# Nanobody variants against a bacterial HTH arsR-type domain-containing protein

The target was an HTH arsR-type domain-containing protein from Bacteria: MIKSTAQQFPLSESQIALIARALADSRRFRILIQIGDSEQALPCAEVLKVHPVSAATVSHHTKELERAGLIATLREGKYASFMIQREVLHAYARQLMQI

The starting nanobody, numbered sequentially along its chain, was: QLQLVESGGGLVQPGGSLRLSCEASGFTFRAYAMAWYRQAPGKQRELVAFIRFDGETGYADSVKGRFTISRDNAKNTVYLQMNSLRPEDTAIYYCAKSFYIGGEYVVDYWGKGTPVTVSS

Backbone model:
Amino acid sequence: MIKSTAQQFPLSESQIALIARALADSRRFRILIQIGDSEQALPCAEVLKVHPVSAATVSHHTKELERAGLIATLREGKYASFMIQREVLHAYARQLMQI
Amino acid sequence: QLQLVESGGGLVQPGGSLRLSCEASGFTFRAYAMAWYRQAPGKQRELVAFIRFDGETGYADSVKGRFTISRDNAKNTVYLQMNSLRPEDTAIYYCAKSFYIGGEYVVDYWGKGTPVTVSS
């Protein structure tokens, strides 16, 4: 069996802080949940349907999630879609559990 | 079960070419950046090339213009085409699954590596 090696603690202290700050806003966290519930990349228009906030506010929140590595943004012309990077959350959680 | 399986390494003369492959399984391949790193004897592992989920690529200055990274999301495979090989390219080449956080890549998983030797 060929074996890949997992980084036990891949995230730096500053990356941990960046993820923590991204998760701390309740609206942004609810947006992350919506993105995570989708099997396909979730169009920005779908986020706007669910959350009673402006397009600019959604853009801000998704940029914060992307900067923290929690989502990937796919662009097709002027349209954006979002896909969760769940294993970043898993790495974050694993490292917190070791405190 | 996450796996990264490299192949395509070997012995080659200076000026020659090799194509490395890395088959991935156990994660949503298209969502993550992939990279090739290399480690020469007695040296630290260094980034060679990366490719993002959206296809954007980047290269170490030492390989720019000679190496090309690409991915095939349908085959869960990332490639490194290495042309105009030099003796200083001799190393074990590692495939890596990476996160991109705060403007920096961090490796989540390493492959076992495939050795490349460039000598006359």

All structures and binding outcomes here were computed, and none was measured.

## Trial 1: A31N, Y100L and V106E

In the binder, CDR1's Ala31 rested on target Met83. In CDR3, Tyr100 grazed target Glu66 and Gly69, and Val106 lay against target Pro10. When A31N, Y100L and V106E were introduced, predicted binding declined, so the start remained the working design.

The variant had no reliable pose. Putting polar groups into small nonpolar contacts may have cost more in lost hydration than it repaid.

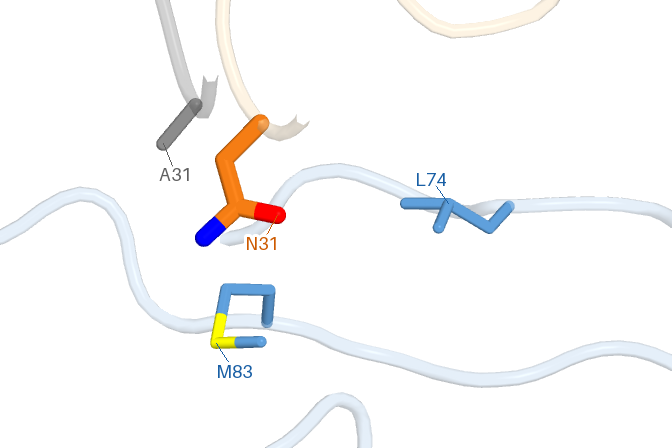
A31N is shown near target Leu74 and Met83, with the old side chain gray, the new one orange and target residues blue. These views use one predicted model apiece and draw its polar contacts as dashes; the text goes by what most predictions agree on, which may be fewer bonds.

## Trial 2: K97V and Y109I

Both edits fell in the binder's CDR3, where Lys97 formed a salt bridge with target Glu87 and Tyr109 leaned on target Thr5 and Ala6. For the K97V/Y109I variant, modelled affinity dropped, and neither edit was kept.

The binder could not be placed with confidence. Valine cannot pair with a carboxylate, so losing the salt bridge was a plausible cause, though removing the tyrosine ring may also have mattered.

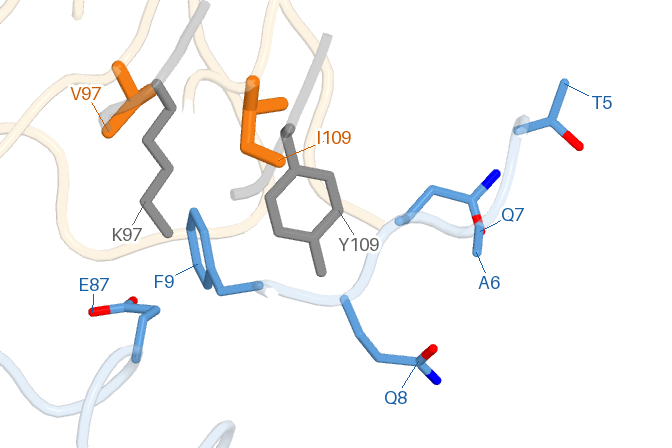
K97V and Y109I appear with target Thr5, Ala6, Gln7 and Glu87.

## Trial 3: K97N, F99L and E104D

In the binder's CDR3, Lys97 paired with target Glu87, Phe99 sat against target Leu11, Glu87, Val88 and Ala91, and Glu104 brushed target Gln15. If I had to sum up the prediction for these edits in a word, it'd be worse. The working design stayed as it was.

No dependable complex emerged. Asparagine, like valine, removed the positive charge at binder position 97, which I suspect contributed.

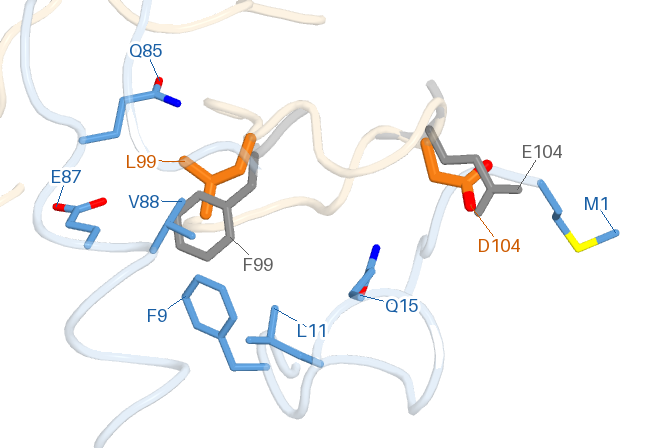
F99L and E104D are drawn with target Leu11, Gln15, Glu87 and Val88.

## Trial 4: F99M and I101Y

These CDR3 edits replaced binder Phe99, on the target patch around Leu11 and Val88, and binder Ile101, which touched target Gln15 and Ala68. With both in the working design, computed binding weakened, and they were dropped.

The pose was too uncertain to read contacts from. A tyrosine ring may have been too bulky for isoleucine's place against the target helices, but its effect could not be separated from methionine's.

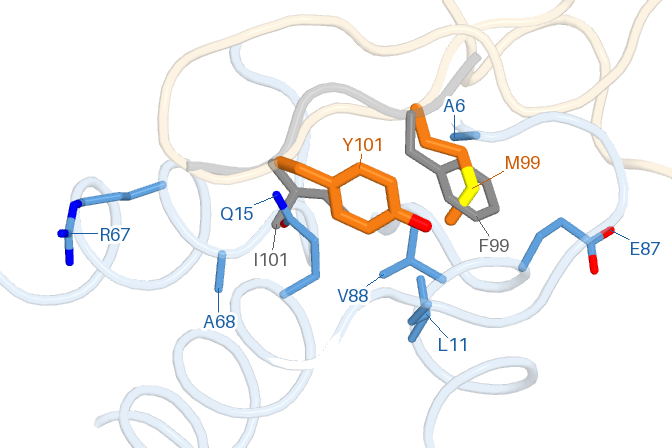
F99M and I101Y are shown among target Leu11, Gln15, Ala68 and Val88.

## Trial 5: R30I and E104Y

Binder Arg30, in CDR1, lay against target Met83, while CDR3's Glu104 only skimmed target Gln15. For the R30I/E104Y variant, expected affinity fell, leaving the working design unchanged.

Both edits exchanged a charged side chain for a more hydrophobic one. Without a trustworthy pose, there were no contacts to explain the result.

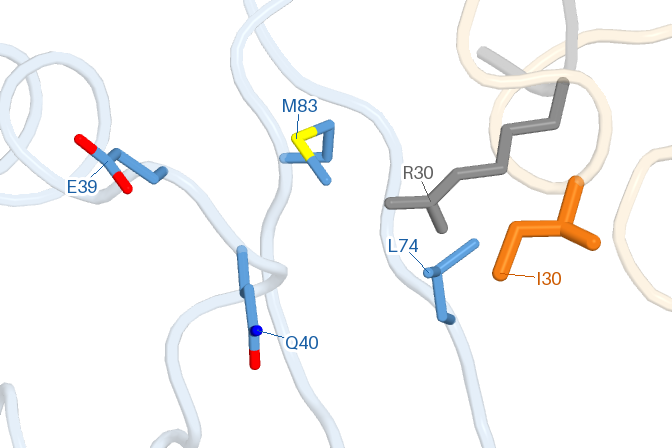
R30I appears beside target Glu39, Gln40, Leu74 and Met83.

## Trial 6: G102A and D108T

In the binder's CDR3, Gly102 and Asp108 made backbone-to-backbone hydrogen bonds with target Arg67 and Gln7, respectively. The aspartate also sat near the like charge of target Glu87. In a word, the prediction for G102A with D108T was worse, and the pair was set aside.

No convincing binding arrangement was found. Glycine allows backbone angles that alanine resists, and threonine branches close to the backbone, so either edit might have distorted the loop.

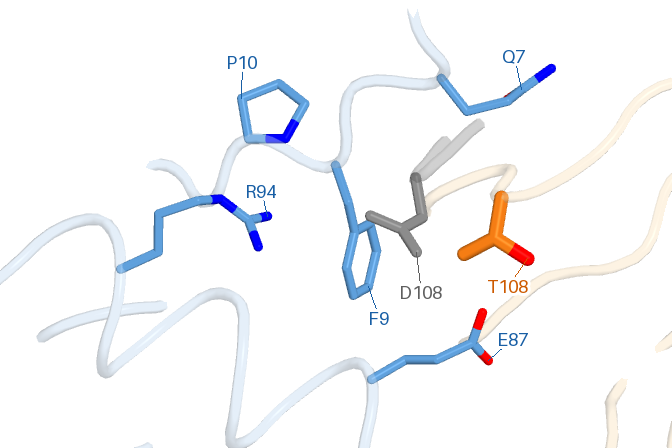
D108T is drawn with target Gln7, Phe9, Pro10, Glu87 and Arg94.

## Trial 7: G102Q and V106E

Binder Gly102 bonded to the backbone of target Arg67, and binder Val106 covered target Pro10. When G102Q and V106E went into CDR3, predicted binding declined, so the start was retained.

The binder's placement was again unresolved. Glutamine may have restricted the loop, while glutamate brought a charge to a nonpolar contact.

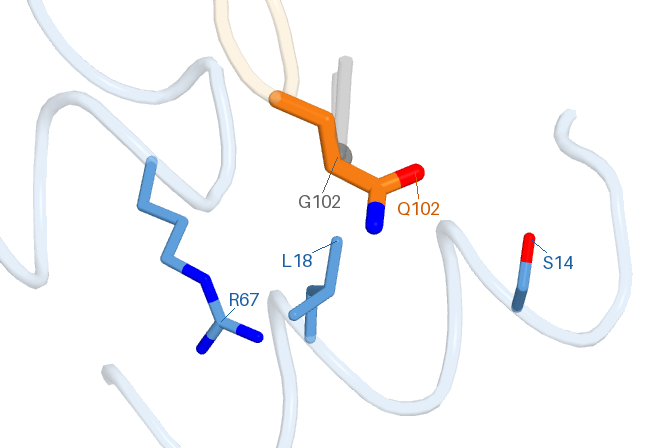
G102Q is shown near target Ser14, Leu18 and Arg67.

## Trial 8: F53Y and V106Y

Binder Phe53, in CDR2, rested on Ala72 and Leu74 of a target strand, and CDR3's Val106 touched target Pro10. For the F53Y/V106Y variant, modelled affinity improved, and it became the working design.

The pose shifted. Binder Tyr53 hydrogen-bonded to target Glu66 and lay against that residue, Ala72 and Thr73, while binder Tyr106 reached target Phe9, Leu11 and Ala91. Binder Phe99, Ile101 and Glu104 gained contacts with target Gln85, Val88 and Ser12, respectively. Binder Leu4 and Tyr32 lost hydrogen bonds to target Ser4 and Arg86, and binder Arg30 left target Met83. The added hydroxyl at 53 and wider nonpolar coverage at 106 probably outweighed those losses, though neither edit was tested alone.

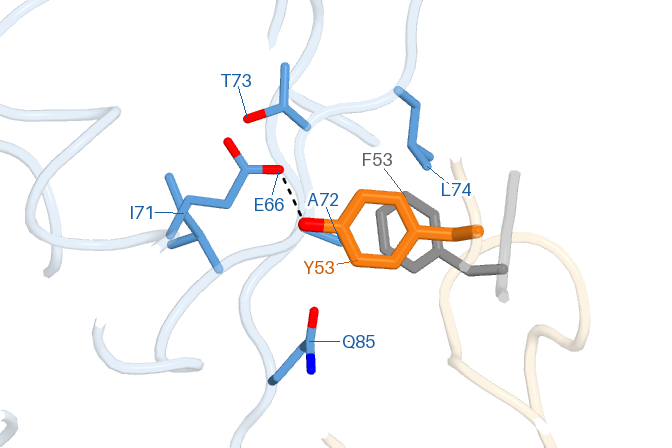
F53Y appears with target Glu66, Ala72, Thr73 and Leu74.

## Trial 9: G58D and F99L

Binder Gly58, in CDR2, had no consistent contact with the target, while CDR3's Phe99 now touched target Gln85, Glu87 and Val88. My one-word summary of the prediction for G58D with F99L would be better. Both were carried forward.

Binder Leu99 stayed on target Gln85 and Val88, and binder Asp58 found no lasting partner. The backbone of binder Ala31 gained a hydrogen bond to target Gln85. Binder Tyr53 gained one to the backbone of target Thr73, while no longer packing against target Glu66. A subtle reseating may explain the gain. F99L had also been in the unfavorable trial 3, with other companions and from another pose.

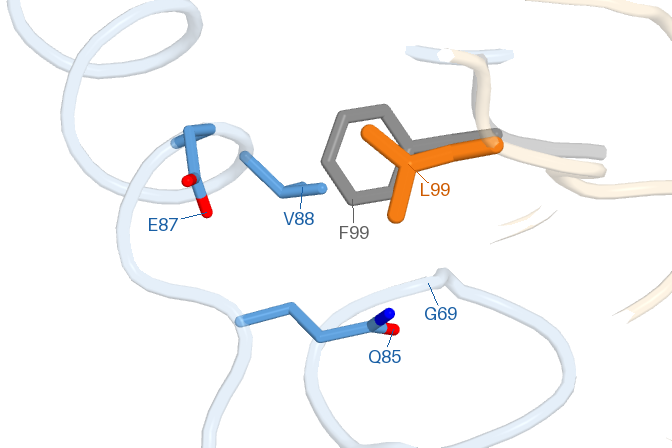
F99L is drawn beside target Gly69, Gln85, Glu87 and Val88.

## Trial 10: A31R and Y109K

Binder Ala31 held target Gln85 through its CDR1 backbone, whereas CDR3's Tyr109 no longer made a stable contact. Once A31R and Y109K were introduced, computed binding fell sharply, and both were discarded.

There was no credible pose to inspect. With the CDR1 backbone so near the target, arginine may have lacked room, although the lysine could have shared the blame.

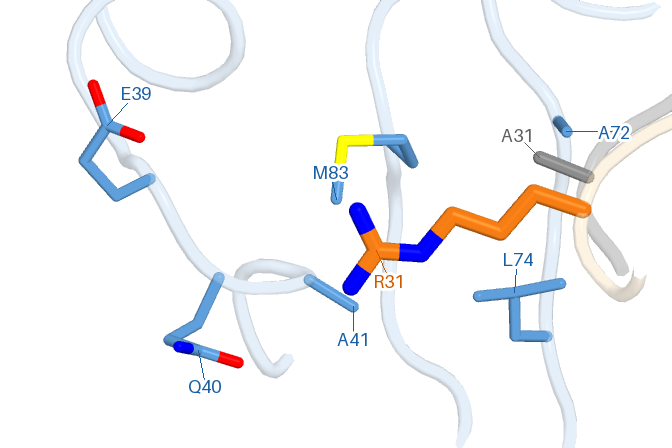
A31R is shown with target Ala41, Ala72, Leu74 and Met83.

## Trial 11: A31V, Y32V and Y106L

In the binder's CDR1, Ala31 bonded to target Gln85, and Tyr32 lay across target Gln85 and Glu87, hydrogen-bonding to the latter. CDR3's Tyr106 covered target Phe9, Pro10 and Leu11. For this triple variant, predicted affinity declined, so the trial 9 design stayed.

Binder Val31 touched target Ala72, Leu74 and Met83, and binder Arg52 gained a salt bridge to target Glu66. However, binder Val32 hardly reached target Gln85, and binder Leu106 kept only target Phe9. Binder Leu99 and Glu104 also let go of target Gln85 and Ser14, respectively. Losing the ring and hydroxyl at 32 was a likely cost.

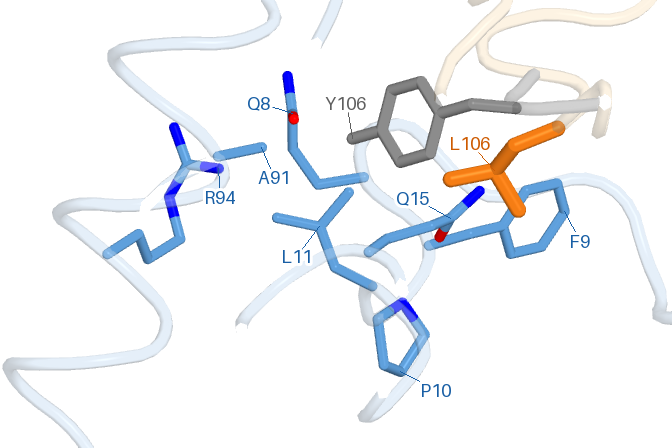
Y106L appears among target Phe9, Pro10, Leu11 and Gln15.

## Trial 12: Y53F and D108S

Binder Tyr53 rested on target Ala72 and Thr73, hydrogen-bonding to target Glu66 and the Thr73 backbone. Binder Asp108 pressed against target Glu87 despite their shared charge. Put in a word, the modelled result of Y53F with D108S was worse, and neither was adopted.

Binder Phe53 made no persistent contact, suggesting that the hydroxyl had anchored the ring in this pose. Binder Ser108 hydrogen-bonded to target Glu87, but binder Tyr32 lost its hold on that glutamate. Binder Ala31 traded its bond to target Gln85 for contact with target Leu74.

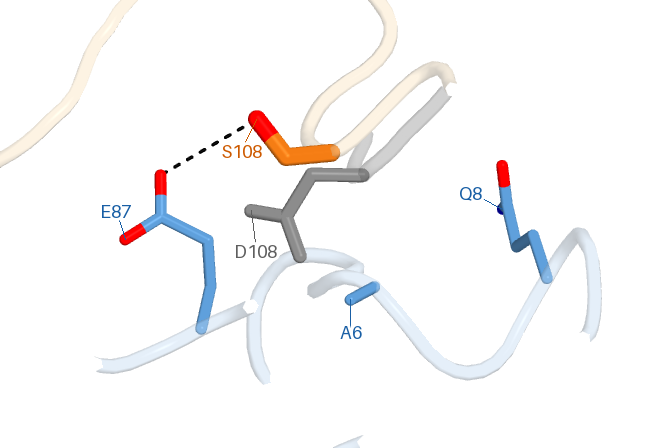
D108S is drawn near target Ala6, Gln8 and Glu87.

## Trial 13: Y53W, L99Y and Y106L

Binder Tyr53 engaged target Glu66, Ala72 and Thr73. In CDR3, Leu99 touched target Gln85 and Val88, and Tyr106 covered target Phe9 through Leu11. When all three edits entered the working design, predicted binding improved, and they were kept.

Binder Trp53 spanned target Glu66, Ala72 and Leu74 and retained the bond to the Thr73 backbone. Binder Tyr99 met target Phe9 and Val88, while binder Leu106 met target Phe9 and Gln15. Binder Arg52 formed a salt bridge with target Glu66, and binder Ile101 reached target Gly69. Binder Asp108 moved its packing from target Glu87 to Phe9, and binder Gly102 lost its bond to target Arg67.

Tryptophan offers both a broad face and a hydrogen-bond donor, which plausibly suited the target strand, but the credit belonged to the whole set.

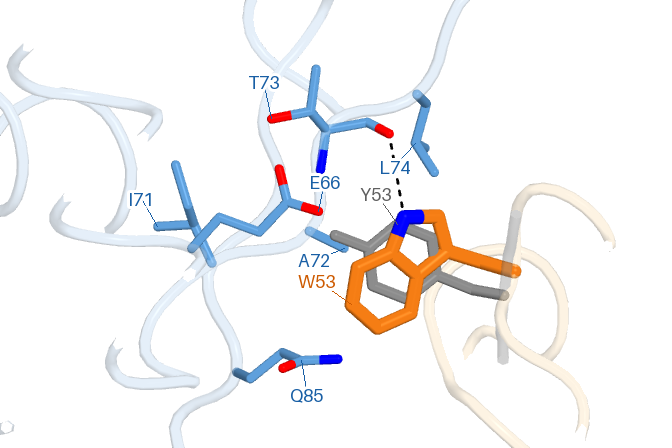
Y53W is shown against target Glu66, Ala72, Thr73 and Leu74.

## Trial 14: W53M and L106V

Binder Trp53 covered target Glu66 and the strand from Ala72 to Leu74, and binder Leu106 touched target Phe9 and Gln15. For the W53M/L106V variant, computed affinity dropped steeply, and the working design stood.

Binder Met53 reached only target Leu74, and binder Val106 scarcely met target Gln15. The pose moved, restoring some earlier contacts but breaking the salt bridges from binder Arg52 and Lys97 and the bond from binder Ala31 to target Gln85. The smaller side chains probably filled too little space to hold the previous orientation.

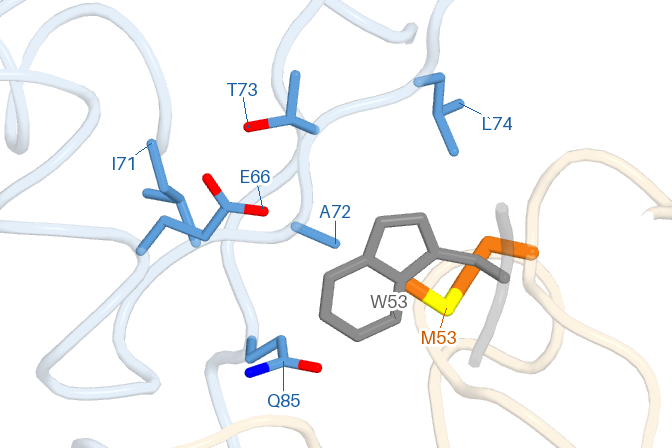
W53M appears beside target Glu66, Ala72, Thr73 and Leu74.

## Trial 15: G102I and L106V

In the binder's CDR3, Gly102 lightly touched target Leu18, and Leu106 lay on target Phe9 and Gln15. If I had to sum up the prediction for G102I with L106V, it'd be much worse. Neither edit went forward.

No pose could be trusted. Valine may again have been too short, and isoleucine may have crowded the target helix or strained the loop, consistent with the other replacements of this glycine.

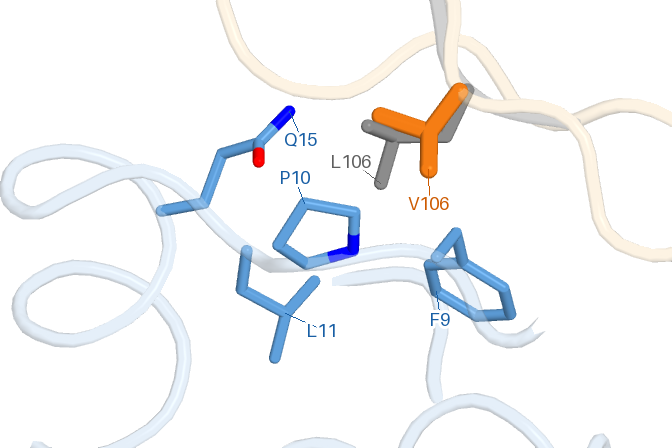
L106V is drawn with target Phe9, Pro10, Leu11 and Gln15, with the variant laid onto the earlier design's pose.

## Trial 16: I101L and D108S

Binder Ile101 nestled among target Gln15, Ala68, Gly69 and Val88, with its backbone bonded to that glutamine. Binder Asp108 touched target Phe9 near Glu87. When these CDR3 edits were introduced, expected binding weakened, and they were left out.

Binder Leu101 kept target Gln15 and reached Ile19, but left the rest of the pocket, so side-chain branching may have mattered. Binder Ser108 and Tyr99 hydrogen-bonded to target Glu87 while binder Tyr32 lost it. As in trial 12, removing the like charge came with a change of partners that may have offset any benefit.

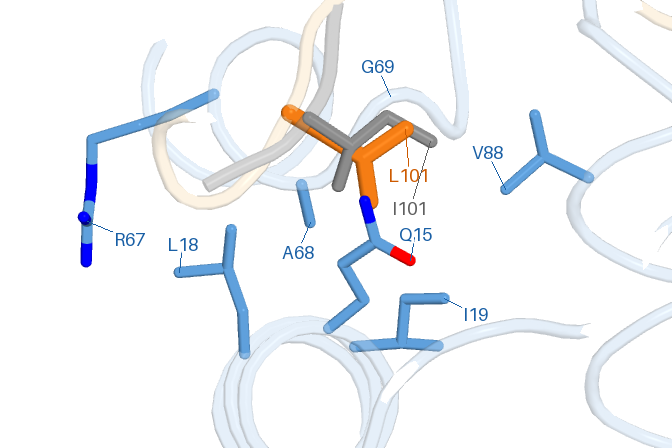
I101L is shown among target Gln15, Ile19, Ala68, Gly69 and Val88.

## Trial 17: A31N and W53Y

Binder Ala31 touched target Met83 and bonded to target Gln85. Binder Trp53 covered target Glu66, Ala72 and Leu74 and bonded to the Thr73 backbone. For the A31N/W53Y variant, modelled affinity declined, and the working design was retained.

Binder Asn31 still touched target Met83, and binder Tyr53 covered the same residues as tryptophan while hydrogen-bonding to target Glu66. The bonds to target Gln85 and Thr73 were gone, however, which likely cost more than the new one supplied.

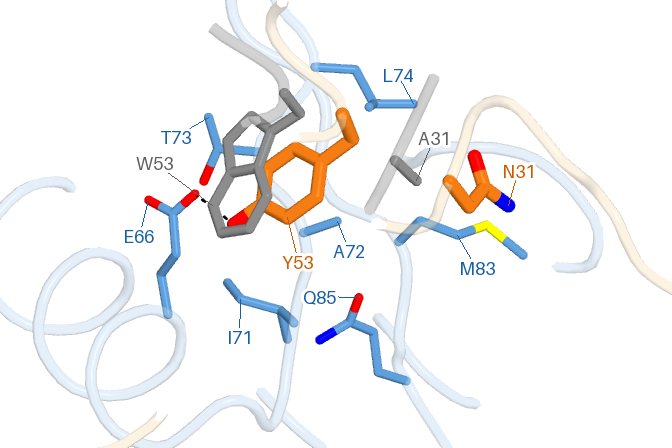
W53Y and A31N appear with target Glu66, Thr73, Met83 and Gln85.

## The best design and what the predictions favored

The best design came from trial 13. It differed from the start by F53W, G58D, F99Y and V106L and was predicted to bind far better, with moderate confidence in its modelled interface.

Its sequence was: QLQLVESGGGLVQPGGSLRLSCEASGFTFRAYAMAWYRQAPGKQRELVAFIRWDGETDYADSVKGRFTISRDNAKNTVYLQMNSLRPEDTAIYYCAKSYYIGGEYLVDYWGKGTPVTVSS

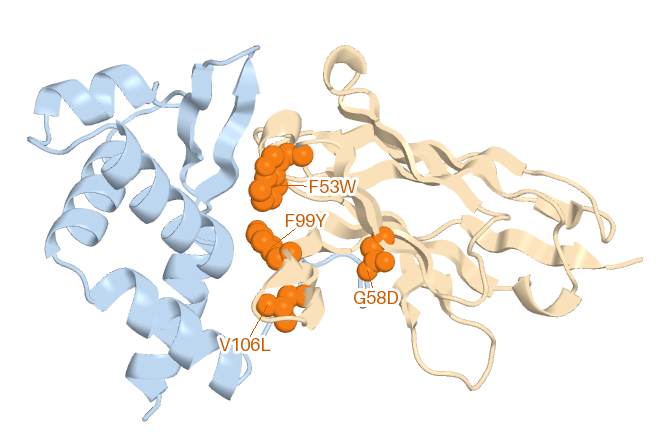
The whole final complex is shown with the target pale blue, the binder pale orange and side chains that differ from the start as orange spheres.

Because edits always came in groups, these preferences are inferences. In the binder's CDR2, the predictions favored a large aromatic hydrogen-bond donor at 53, preferably tryptophan, against target Ala72 to Leu74, with binder Arg52 pairing with target Glu66. Binder Asp58 had no evident interface role. In CDR1, they favored a small Ala31 by target Met83 and Gln85, and binder Tyr32 sharing target Glu87 with the positive charge of binder Lys97.

In CDR3, they favored tyrosine at 99 against target Phe9 and Val88, though leucine also served on the latter. They preferred isoleucine at 101 between the target helices, glycine at 102, and a hydrophobic residue at 106 long enough to reach target Phe9.

The binder changes to avoid, on these predictions, were enlarging 31 or 102, shrinking 32 or 53, neutralizing 97, and putting valine or glutamate at 106. Variants that replaced binder Asp108 also fared worse, despite its closeness to the like charge of target Glu87.